A nanobody against a Methanobrevibacter DUF2284 protein

How does a binder grip a surface where positive charges, negative charges and hydrocarbon sit side by side? That was the problem posed by this site on a DUF2284 domain-containing protein from Methanobrevibacter. Covering a charged group costs it its water, so a binder must offer polar partners while also fitting the nonpolar patches between them.

The target, possibly one domain of the full protein: MRDLKQLKIKLSNIINEYNGINIDYIPTDSIVIEPWTRLKCQYGCPHYKKSLTCSPYPPKPSEMREIIKSYSQAILLEFHENFEIINNLVVEVENECAREGFYKAFGLGAGFCKFCKECNLEECLKPELARPSLSAVGVDIHKTIANNGYDILAYDEIEKTYLCYGLVLLD

The starting nanobody: QVQLVESGGGLVQAEGSLRLSCLVSGDLFDVATLGWYRQAPGKQREFVARIALLGTKLYADSVRGRFTISKDNSKKTLYLQMGSLQPEDTAVYYCRLIFSSEYWGQGTQVTVSS

Predicted starting complex, target first:
Amino acid sequence: MRDLKQLKIKLSNIINEYNGINIDYIPTDSIVIEPWTRLKCQYGCPHYKKSLTCSPYPPKPSEMREIIKSYSQAILLEFHENFEIINNLVVEVENECAREGFYKAFGLGAGFCKFCKECNLEECLKPELARPSLSAVGVDIHKTIANNGYDILAYDEIEKTYLCYGLVLLD
Amino acid sequence: QVQLVESGGGLVQAEGSLRLSCLVSGDLFDVATLGWYRQAPGKQREFVARIALLGTKLYADSVRGRFTISKDNSKKTLYLQMGSLQPEDTAVYYCRLIFSSEYWGQGTQVTVSS
């Protein structure tokens, strides 16, 4: 039996190294998947078609809805905005979950992949590190955090930054 | 079994202060996300403040600068120090604990008179 209390303690220590704020376990049925998020990828992101973690390459929203059915809970990661470390944070949390026996754990990044200087669109050179962006797979993060009692416009006045969120599908 | 019991509510004049307490029984206090919410008559329950395991404190815009959340791990108690109270702060205040599931207290009434 995996100990969720022990896991949260270990994960909290990991996210602290990445400007982390909080970790919560959320039911996967609280995760909102909508296709409109891909409009922002195609017409609002300079990384569209330039990274295998961005639209159109990851699972599309309809496929992601089916994938999520294999899970019952996920980890909601809350952290101060830092585009340079977001993908590292998600992978580190996923790896710790796997070490604790959560063999289906899989992270969803908040932004585009930064592990290669130029992405090889024919075949990912670092598949163990690359993780799909939330918008590319259809996650409406604002509705998802609202479903779990979080304020969508939270701002940390002491740190002078907005909050960002990531997800790790757990089991 | 986790239970949350709020205390410290009451009637107070505008610009006054109150300190709410939430005593948590069970074994989740040290690992959970803890917070305060409130519900005024006829309104939806709204976020007031929360404190993460690592100590970061977050506040709703309407209370920032006036309210302070804190906790005492040895007493398993969550606090909300409320200052500069206004009639708009009148509500039932609820303690919330989140760990995989969410748990709520029964609430304590705060009434701020003009």
């Amino acid at each position: 039996m995996r100990d969720l209390k022990q896991l949260k303690i270990k994960l909290s220590n990991i996210i602290n190294e990445y400007n982390g704020i909080n970790i919560d376990y959320i039911p996967t049925d609280s995760i909102v998947i909508e296709p409109w998020t891909r409009l922002k990828c195609q017409y609002g992101c300079p990384h569209y078609k330039k990274s295998l973690t961005c639209s159109p390459y990851p699972p599309k929203p309809s496929e992601m809805r089916e994938i999520i059915k294999s899970y019952s809970q996920a980890i909601l990661l809350e952290f101060h905005e830092n585009f340079e470390i977001i993908n590292n944070l998600v992978v580190e949390v996923e790896n710790e979950c796997a070490r604790e026996g959560f063999y289906k754990a899989f992270g969803l990044g908040a932004g585009f992949c930064k592990f290669c200087k130029e992405c090889n669109l024919e075949e990912c050179l670092k598949p163990e590190l690359a993780r799909p962006s939330l918008s590319a797979v259809g996650v409406d993060i604002h509705k998802t955090i609202a479903n779990n009692g979080y304020d969508i416009l939270a701002y940390d006045e002491i740190e002078k930054t907005y909050l960002c969120y990531g997800l790790v599908l757990l089991d | 079994q986790v239970q949350l019991v709020e205390s410290g509510g009451g009637l107070v004049q505008a610009e006054g202060s109150l300190r709410l307490s939430c005593l948590v029984s069970g074994d989740l206090f040290d690992v959970a996300t803890l917070g305060w919410y409130r519900q005024a008559p006829g309104k939806q329950r709204e976020f007031v403040a929360r404190i993460a395991l690592l100590g970061t404190k977050l506040y709703a815009d309407s209370v920032r600068g006036r309210f302070t959340i804190s906790k005492d791990n040895s007493k398993k108690t969550l606090y909300l120090q409320m200052g500069s109270l206004q009639p708009e702060d009148t509500a039932v205040y609820y303690c919330r604990l989140i760990f995989s599931s969410e748990y709520w207290g029964q609430g304590t009434q705060v009434t701020v008179s003009s």

Residues are numbered sequentially along each chain, not by an antibody scheme. All structures here were modeled, and every verdict on binding is a prediction drawn from them, not a measurement.

The target offered a helix carrying L4, K5, K8, I9 and S12, strands carrying I21, N22, D24, Y25 and E78, and a loop from G149 to E157. The binder's CDR1 lay mainly against the helix, CDR2 reached from helix to loop, and CDR3 sat near L4 and Y25. Each step made substitutions in the working design, the best so far, and was compared with it.

Step 1. Carrying L54V in CDR2 and R96V in CDR3, the binder was probably no different in strength from the working design. The shorter V54 kept the target's S12 and traded N16 for I21. V96 gave up the arginine's contact with G149, and the binder's T33 lost its hydrogen bond to D24. Either these contacts mattered little or the changes offset each other. Neither substitution was kept.

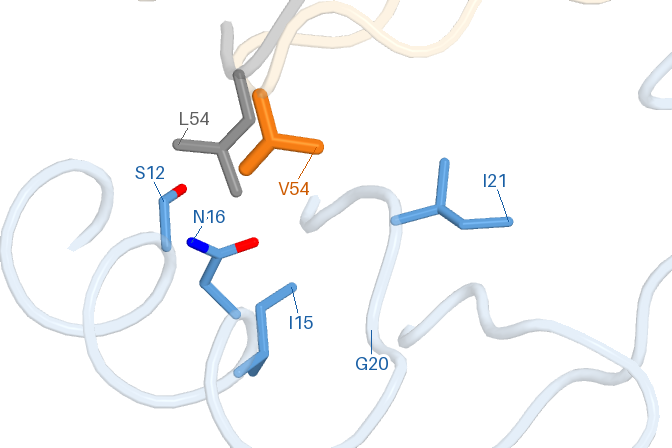
L54V near target S12, N16 and I21, with the old side chain gray, the new one orange and target residues blue, as in all the close-ups. These views use one predicted model apiece and draw its polar contacts as dashes; the text goes by what most predictions agree on, which may be fewer bonds.

Step 2. Under R50P and T56W, both in CDR2, predicted binding was severely impaired. R50 had formed a salt bridge with the target's E78 and rested against Y150, while T56 lay on I21. The variant had no reliable bound structure. Proline removed the charge and tryptophan added considerable bulk, so either could have been responsible.

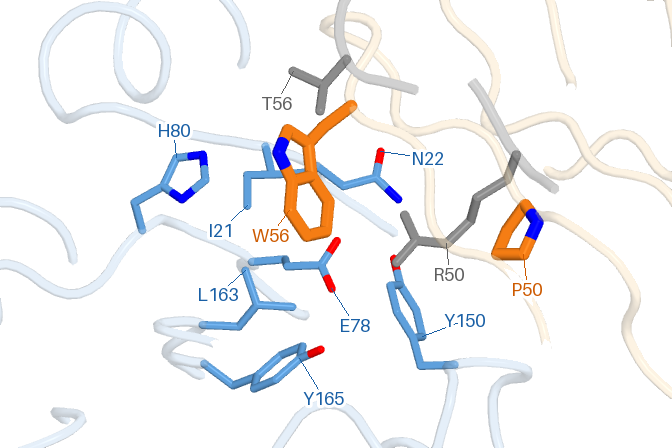
R50P and T56W near target I21, E78 and Y150.

Step 3. The binder with R50L alone was expected to bind far less avidly than the working design. Again, no convincing complex emerged. Leucine can cover an aromatic ring such as the target's Y150, but it cannot pair with E78, which suggested that arginine's charge and reach mattered here.

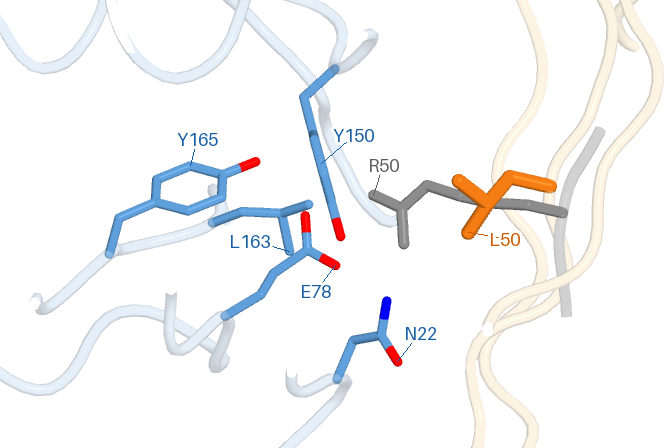
R50L near target E78 and Y150.

Step 4. For the binder carrying T56V in CDR2 and F99Y in CDR3, modeled association was strongly disfavored. Valine removed a hydroxyl beside the target's I21. Tyrosine added one to a ring that had nestled among L4, K5, K8 and Y25. With no dependable structure, the two effects could not be separated.

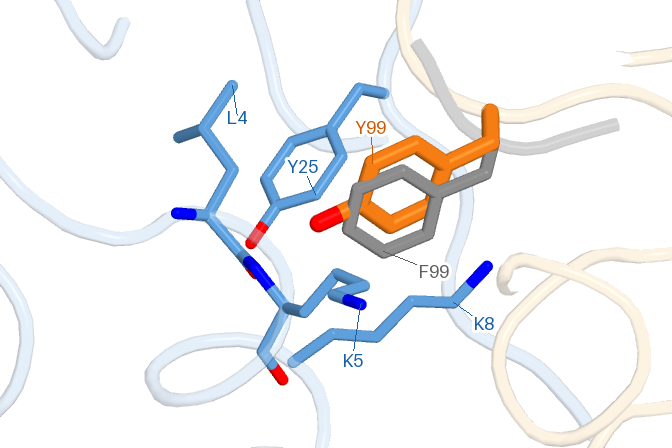
F99Y near target L4, K5, K8 and Y25.

Step 5. Carrying T33Y in CDR1, the nanobody was probably a much weaker binder. The small threonine had hydrogen-bonded to the target's N22 and D24, and the variant could not be placed with confidence. Tyrosine also has a hydroxyl, but at the far end of a large ring, where it presumably overshot those partners.

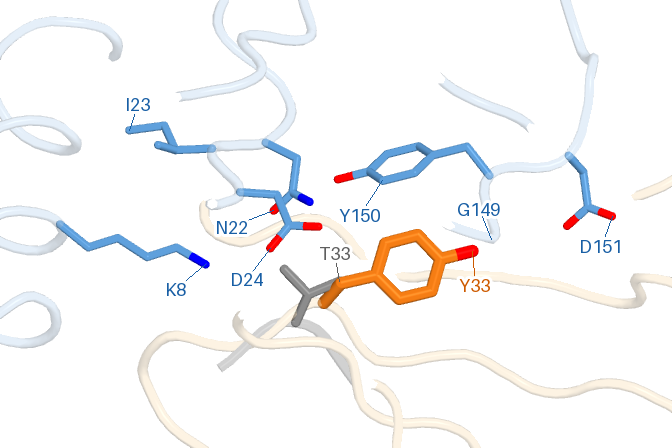
T33Y near target N22 and D24.

Step 6. Under D27T in CDR1 and S100M in CDR3, predicted binding improved. Position 27 exchanged its salt bridge with the target's K5 for a hydrogen bond. M100 kept the serine's contact with Y25 and also reached L4, a plausible gain for a long, nonpolar side chain. Elsewhere, the binder's L53 met I9 and Y59 met E157, while L28 left K5. Neither substitution could take sole credit, and both entered the working design.

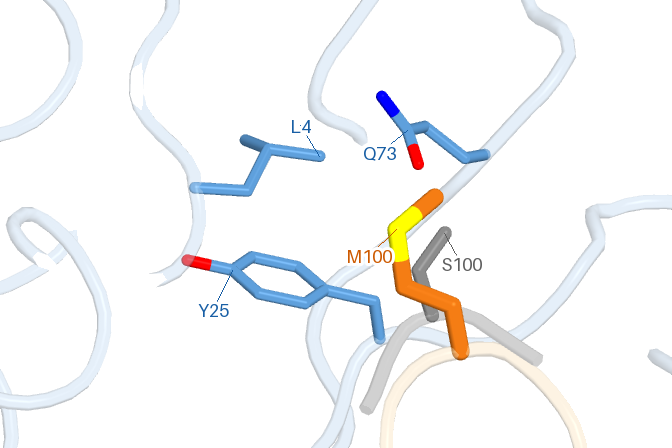
S100M near target L4, Y25 and Q73.

Step 7. The binder with R50F and Y59L in CDR2 was expected to bind much less avidly, and it had no trustworthy bound structure. R50 had engaged the target's E78 and Y150, and now hydrogen-bonded to Y165 as well. Y59 had lain against E157 and made a backbone hydrogen bond with Y155. Losing the arginine could have been enough, as in step 3, leaving the effect of Y59L unknown.

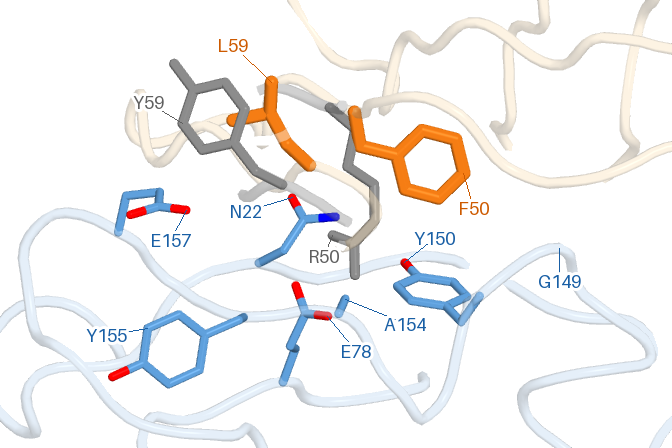
R50F and Y59L near target E78, Y150, Y155 and E157.

Step 8. For the binder carrying L53W in CDR2, modeled association was heavily disfavored. Leucine had fitted against the target's K8 and I9. Tryptophan kept K8, traded I9 for S12 and gained a backbone hydrogen bond to N22. Its neighbors rearranged: the binder's T33 lost its hydrogen bond to K8, L54 moved from S12 toward I15 and I21, and T27 switched to a backbone hydrogen bond with K5. The big ring apparently disturbed more than its new contacts repaid.

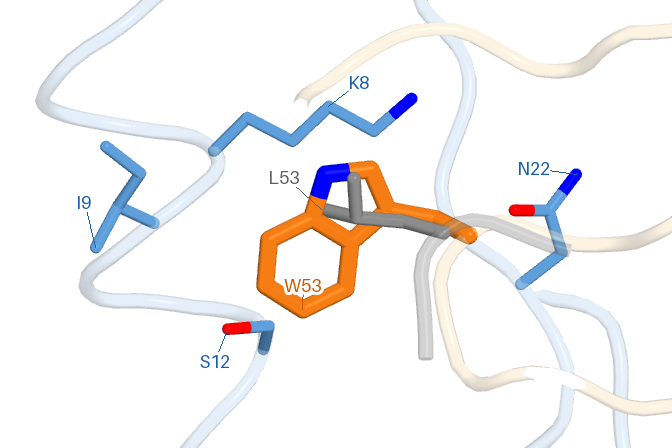
L53W near target K8, I9, S12 and N22.

Step 9. Carrying F99L in CDR3, the nanobody was probably far weaker than the working design. No reliable complex was found. Leucine is still nonpolar, so the likely loss was shape: a broad, flat ring had spanned the target's L4, Y25 and the hydrocarbon stems of K5 and K8.

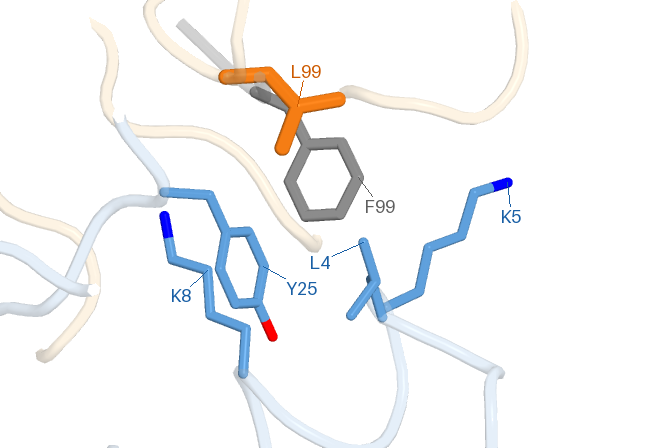
F99L laid onto the earlier design's pose, near target L4, K5, K8 and Y25.

Step 10. Under V31D in CDR1, predicted binding fell sharply. Valine had touched the target's K5 and I9 while its backbone hydrogen-bonded to K8. Nearby lysines might seem to invite an aspartate, yet the variant found no convincing placement. Burying a carboxylate against I9 probably cost too much.

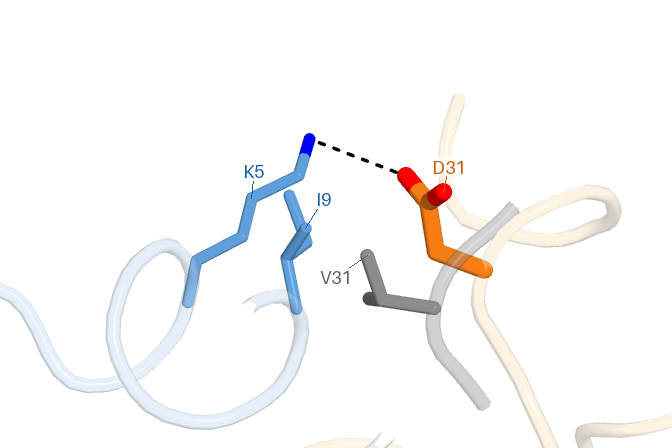
V31D near target K5 and I9.

Step 11. The binder with L58M in CDR2 was expected to bind about as avidly as the working design. Methionine retained the target's D156 and L163 and added I21, A154 and Y155. The binder's D61 also reached Y155, but A52 lost I21 and L53 lost I9. The gains and losses seemed to cancel, and leucine stayed.

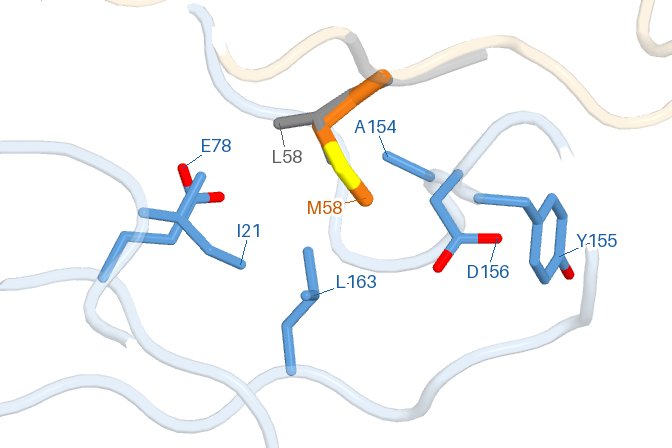
L58M near target I21, A154, Y155, D156 and L163.

Step 12. For the binder carrying R50H and L58K in CDR2, modeled association was strongly disfavored, with no dependable structure. Histidine is shorter than arginine and mostly neutral, making it a poor partner for the target's E78. Lysine might have paired with D156, but it also brought charge toward L163. Either substitution could have done the damage.

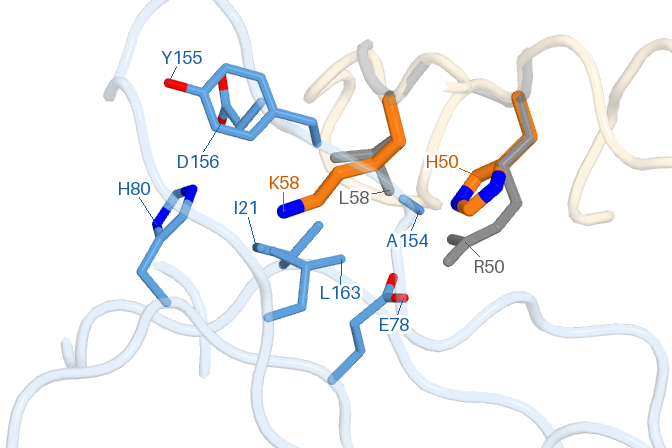
R50H and L58K laid onto the earlier design's pose, near target E78, D156 and L163.

Step 13. Carrying I98L in CDR3, the nanobody was probably a stronger binder. Isoleucine had only grazed the target's K8, D24 and N148, whereas leucine settled against D24. The binder's R96 lost a hydrogen bond to the backbone of G149. Moving the side chain's branch outward may have eased the fit, though the contacts explained the gain only partly. I98L joined the working design.

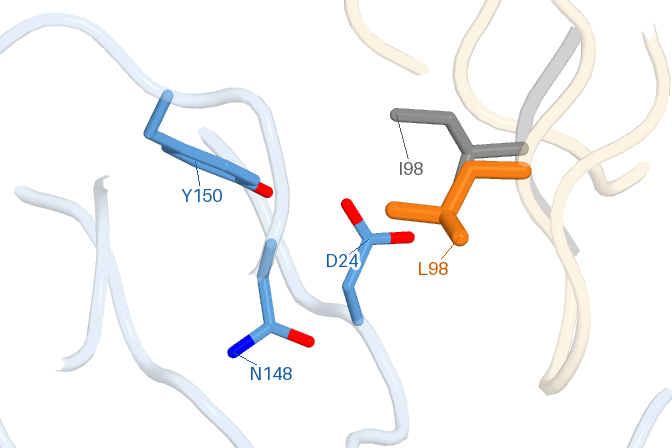
I98L near target D24, N148 and Y150.

Step 14. Under A52L in CDR2 and L98H in CDR3, predicted binding was badly impaired. A52 had sat against the target's N22, and L98 against D24. Leucine may have crowded the first spot, or the polar histidine may have suited the second poorly. The variant gave no credible complex from which to judge.

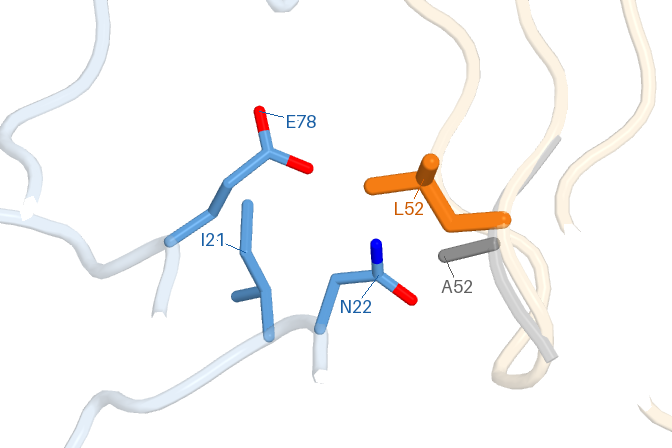
A52L near target I21, N22 and E78.

Step 15. The binder with T27D in CDR1 and F99Y in CDR3 was expected to bind far less avidly. D27 restored the salt bridge with the target's K5. Y99 hydrogen-bonded to the K5 backbone and still touched K5 and K8, but lost L4 and Y25. The whole binder shifted, separating its T33 and L53 from K8 and its F47 from A154. Since step 4 also included F99Y, suspicion fell on the added hydroxyl, although it was never tested alone.

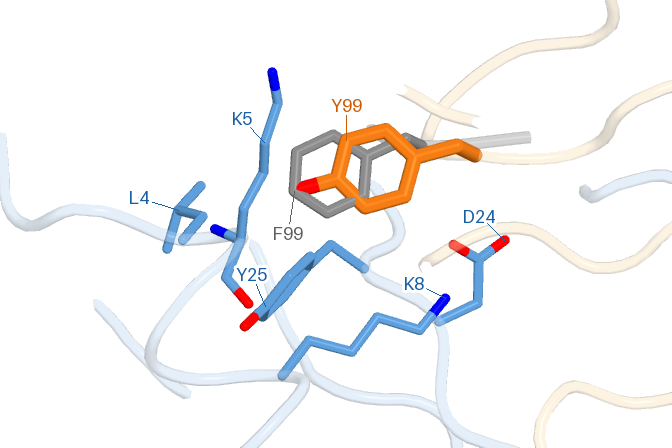
F99Y near target L4, K5, K8 and Y25.

Step 16. For the binder carrying L98W in CDR3, modeled association was on par with the working design. Tryptophan kept the target's D24, extended to Y25 and P27, and hydrogen-bonded to the Y25 backbone. There was evidently room for a large ring, but the extra contacts brought no clear advantage, so leucine remained.

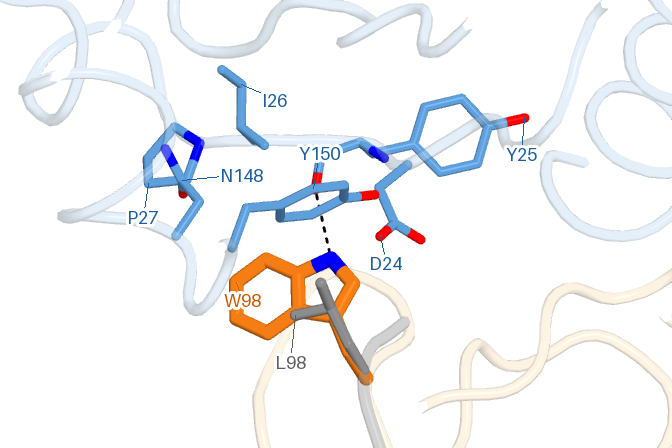
L98W near target D24, Y25 and P27.

Step 17. Carrying L98Y in CDR3, the nanobody was probably a much weaker binder. Leucine's contact with the target's D24 gave way to no reliable placement at all. Size alone could not explain this, because tryptophan had been tolerated. Perhaps the hydroxyl was poorly positioned, but the contacts left the question open.

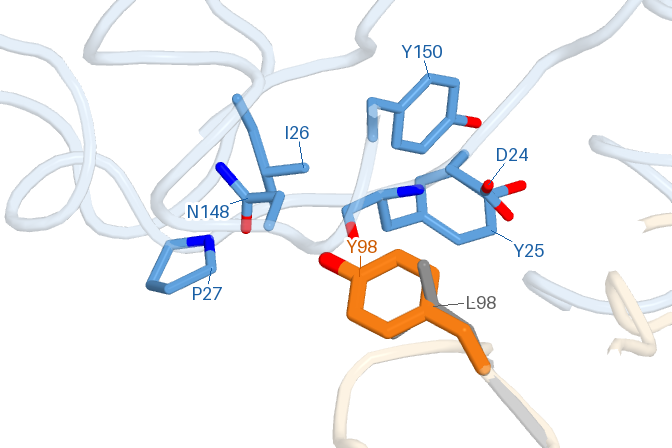
L98Y laid onto the earlier design's pose, near target D24, Y25 and P27.

The best design was therefore the one from step 13, combining D27T, I98L and S100M. It had a confidently modeled interface and was predicted to bind far better than the starting nanobody.

Its sequence: QVQLVESGGGLVQAEGSLRLSCLVSGTLFDVATLGWYRQAPGKQREFVARIALLGTKLYADSVRGRFTISKDNSKKTLYLQMGSLQPEDTAVYYCRLLFMSEYWGQGTQVTVSS

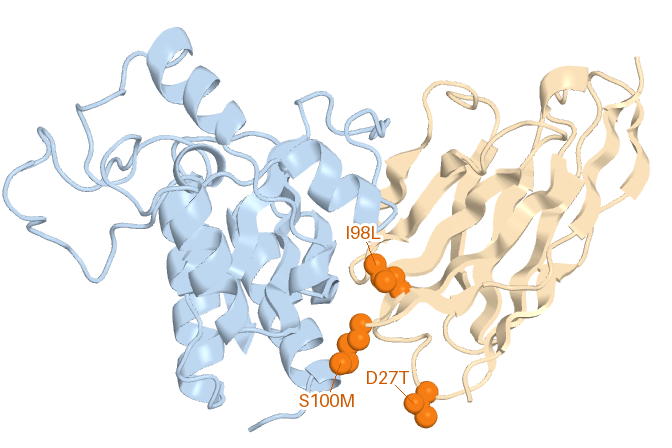
The final complex, with the target pale blue, the binder pale orange and the side chains that differ from the start as orange spheres.

So what did this target want from a binder? On the strands, the predictions favored arginine at binder position 50, pairing with the target's E78, and a small hydrogen-bonding threonine at 33, facing N22 and D24. Along the helix, they favored nonpolar side chains of the right shape: valine at 31, leucine at 53 and phenylalanine at 99. Methionine at 100, covering L4 and Y25, was favored in combination with threonine at 27. Position 98 preferred leucine to isoleucine and tolerated tryptophan, while 58 accepted leucine or methionine.

The predictions argued against replacing R50, putting large rings at 33 or 53, placing an acid at 31, shrinking F99, and using tyrosine at 98 or, less certainly, at 99. Throughout, they favored a close fit that preserved the existing polar partnerships, and extra contacts alone were no guarantee of a gain.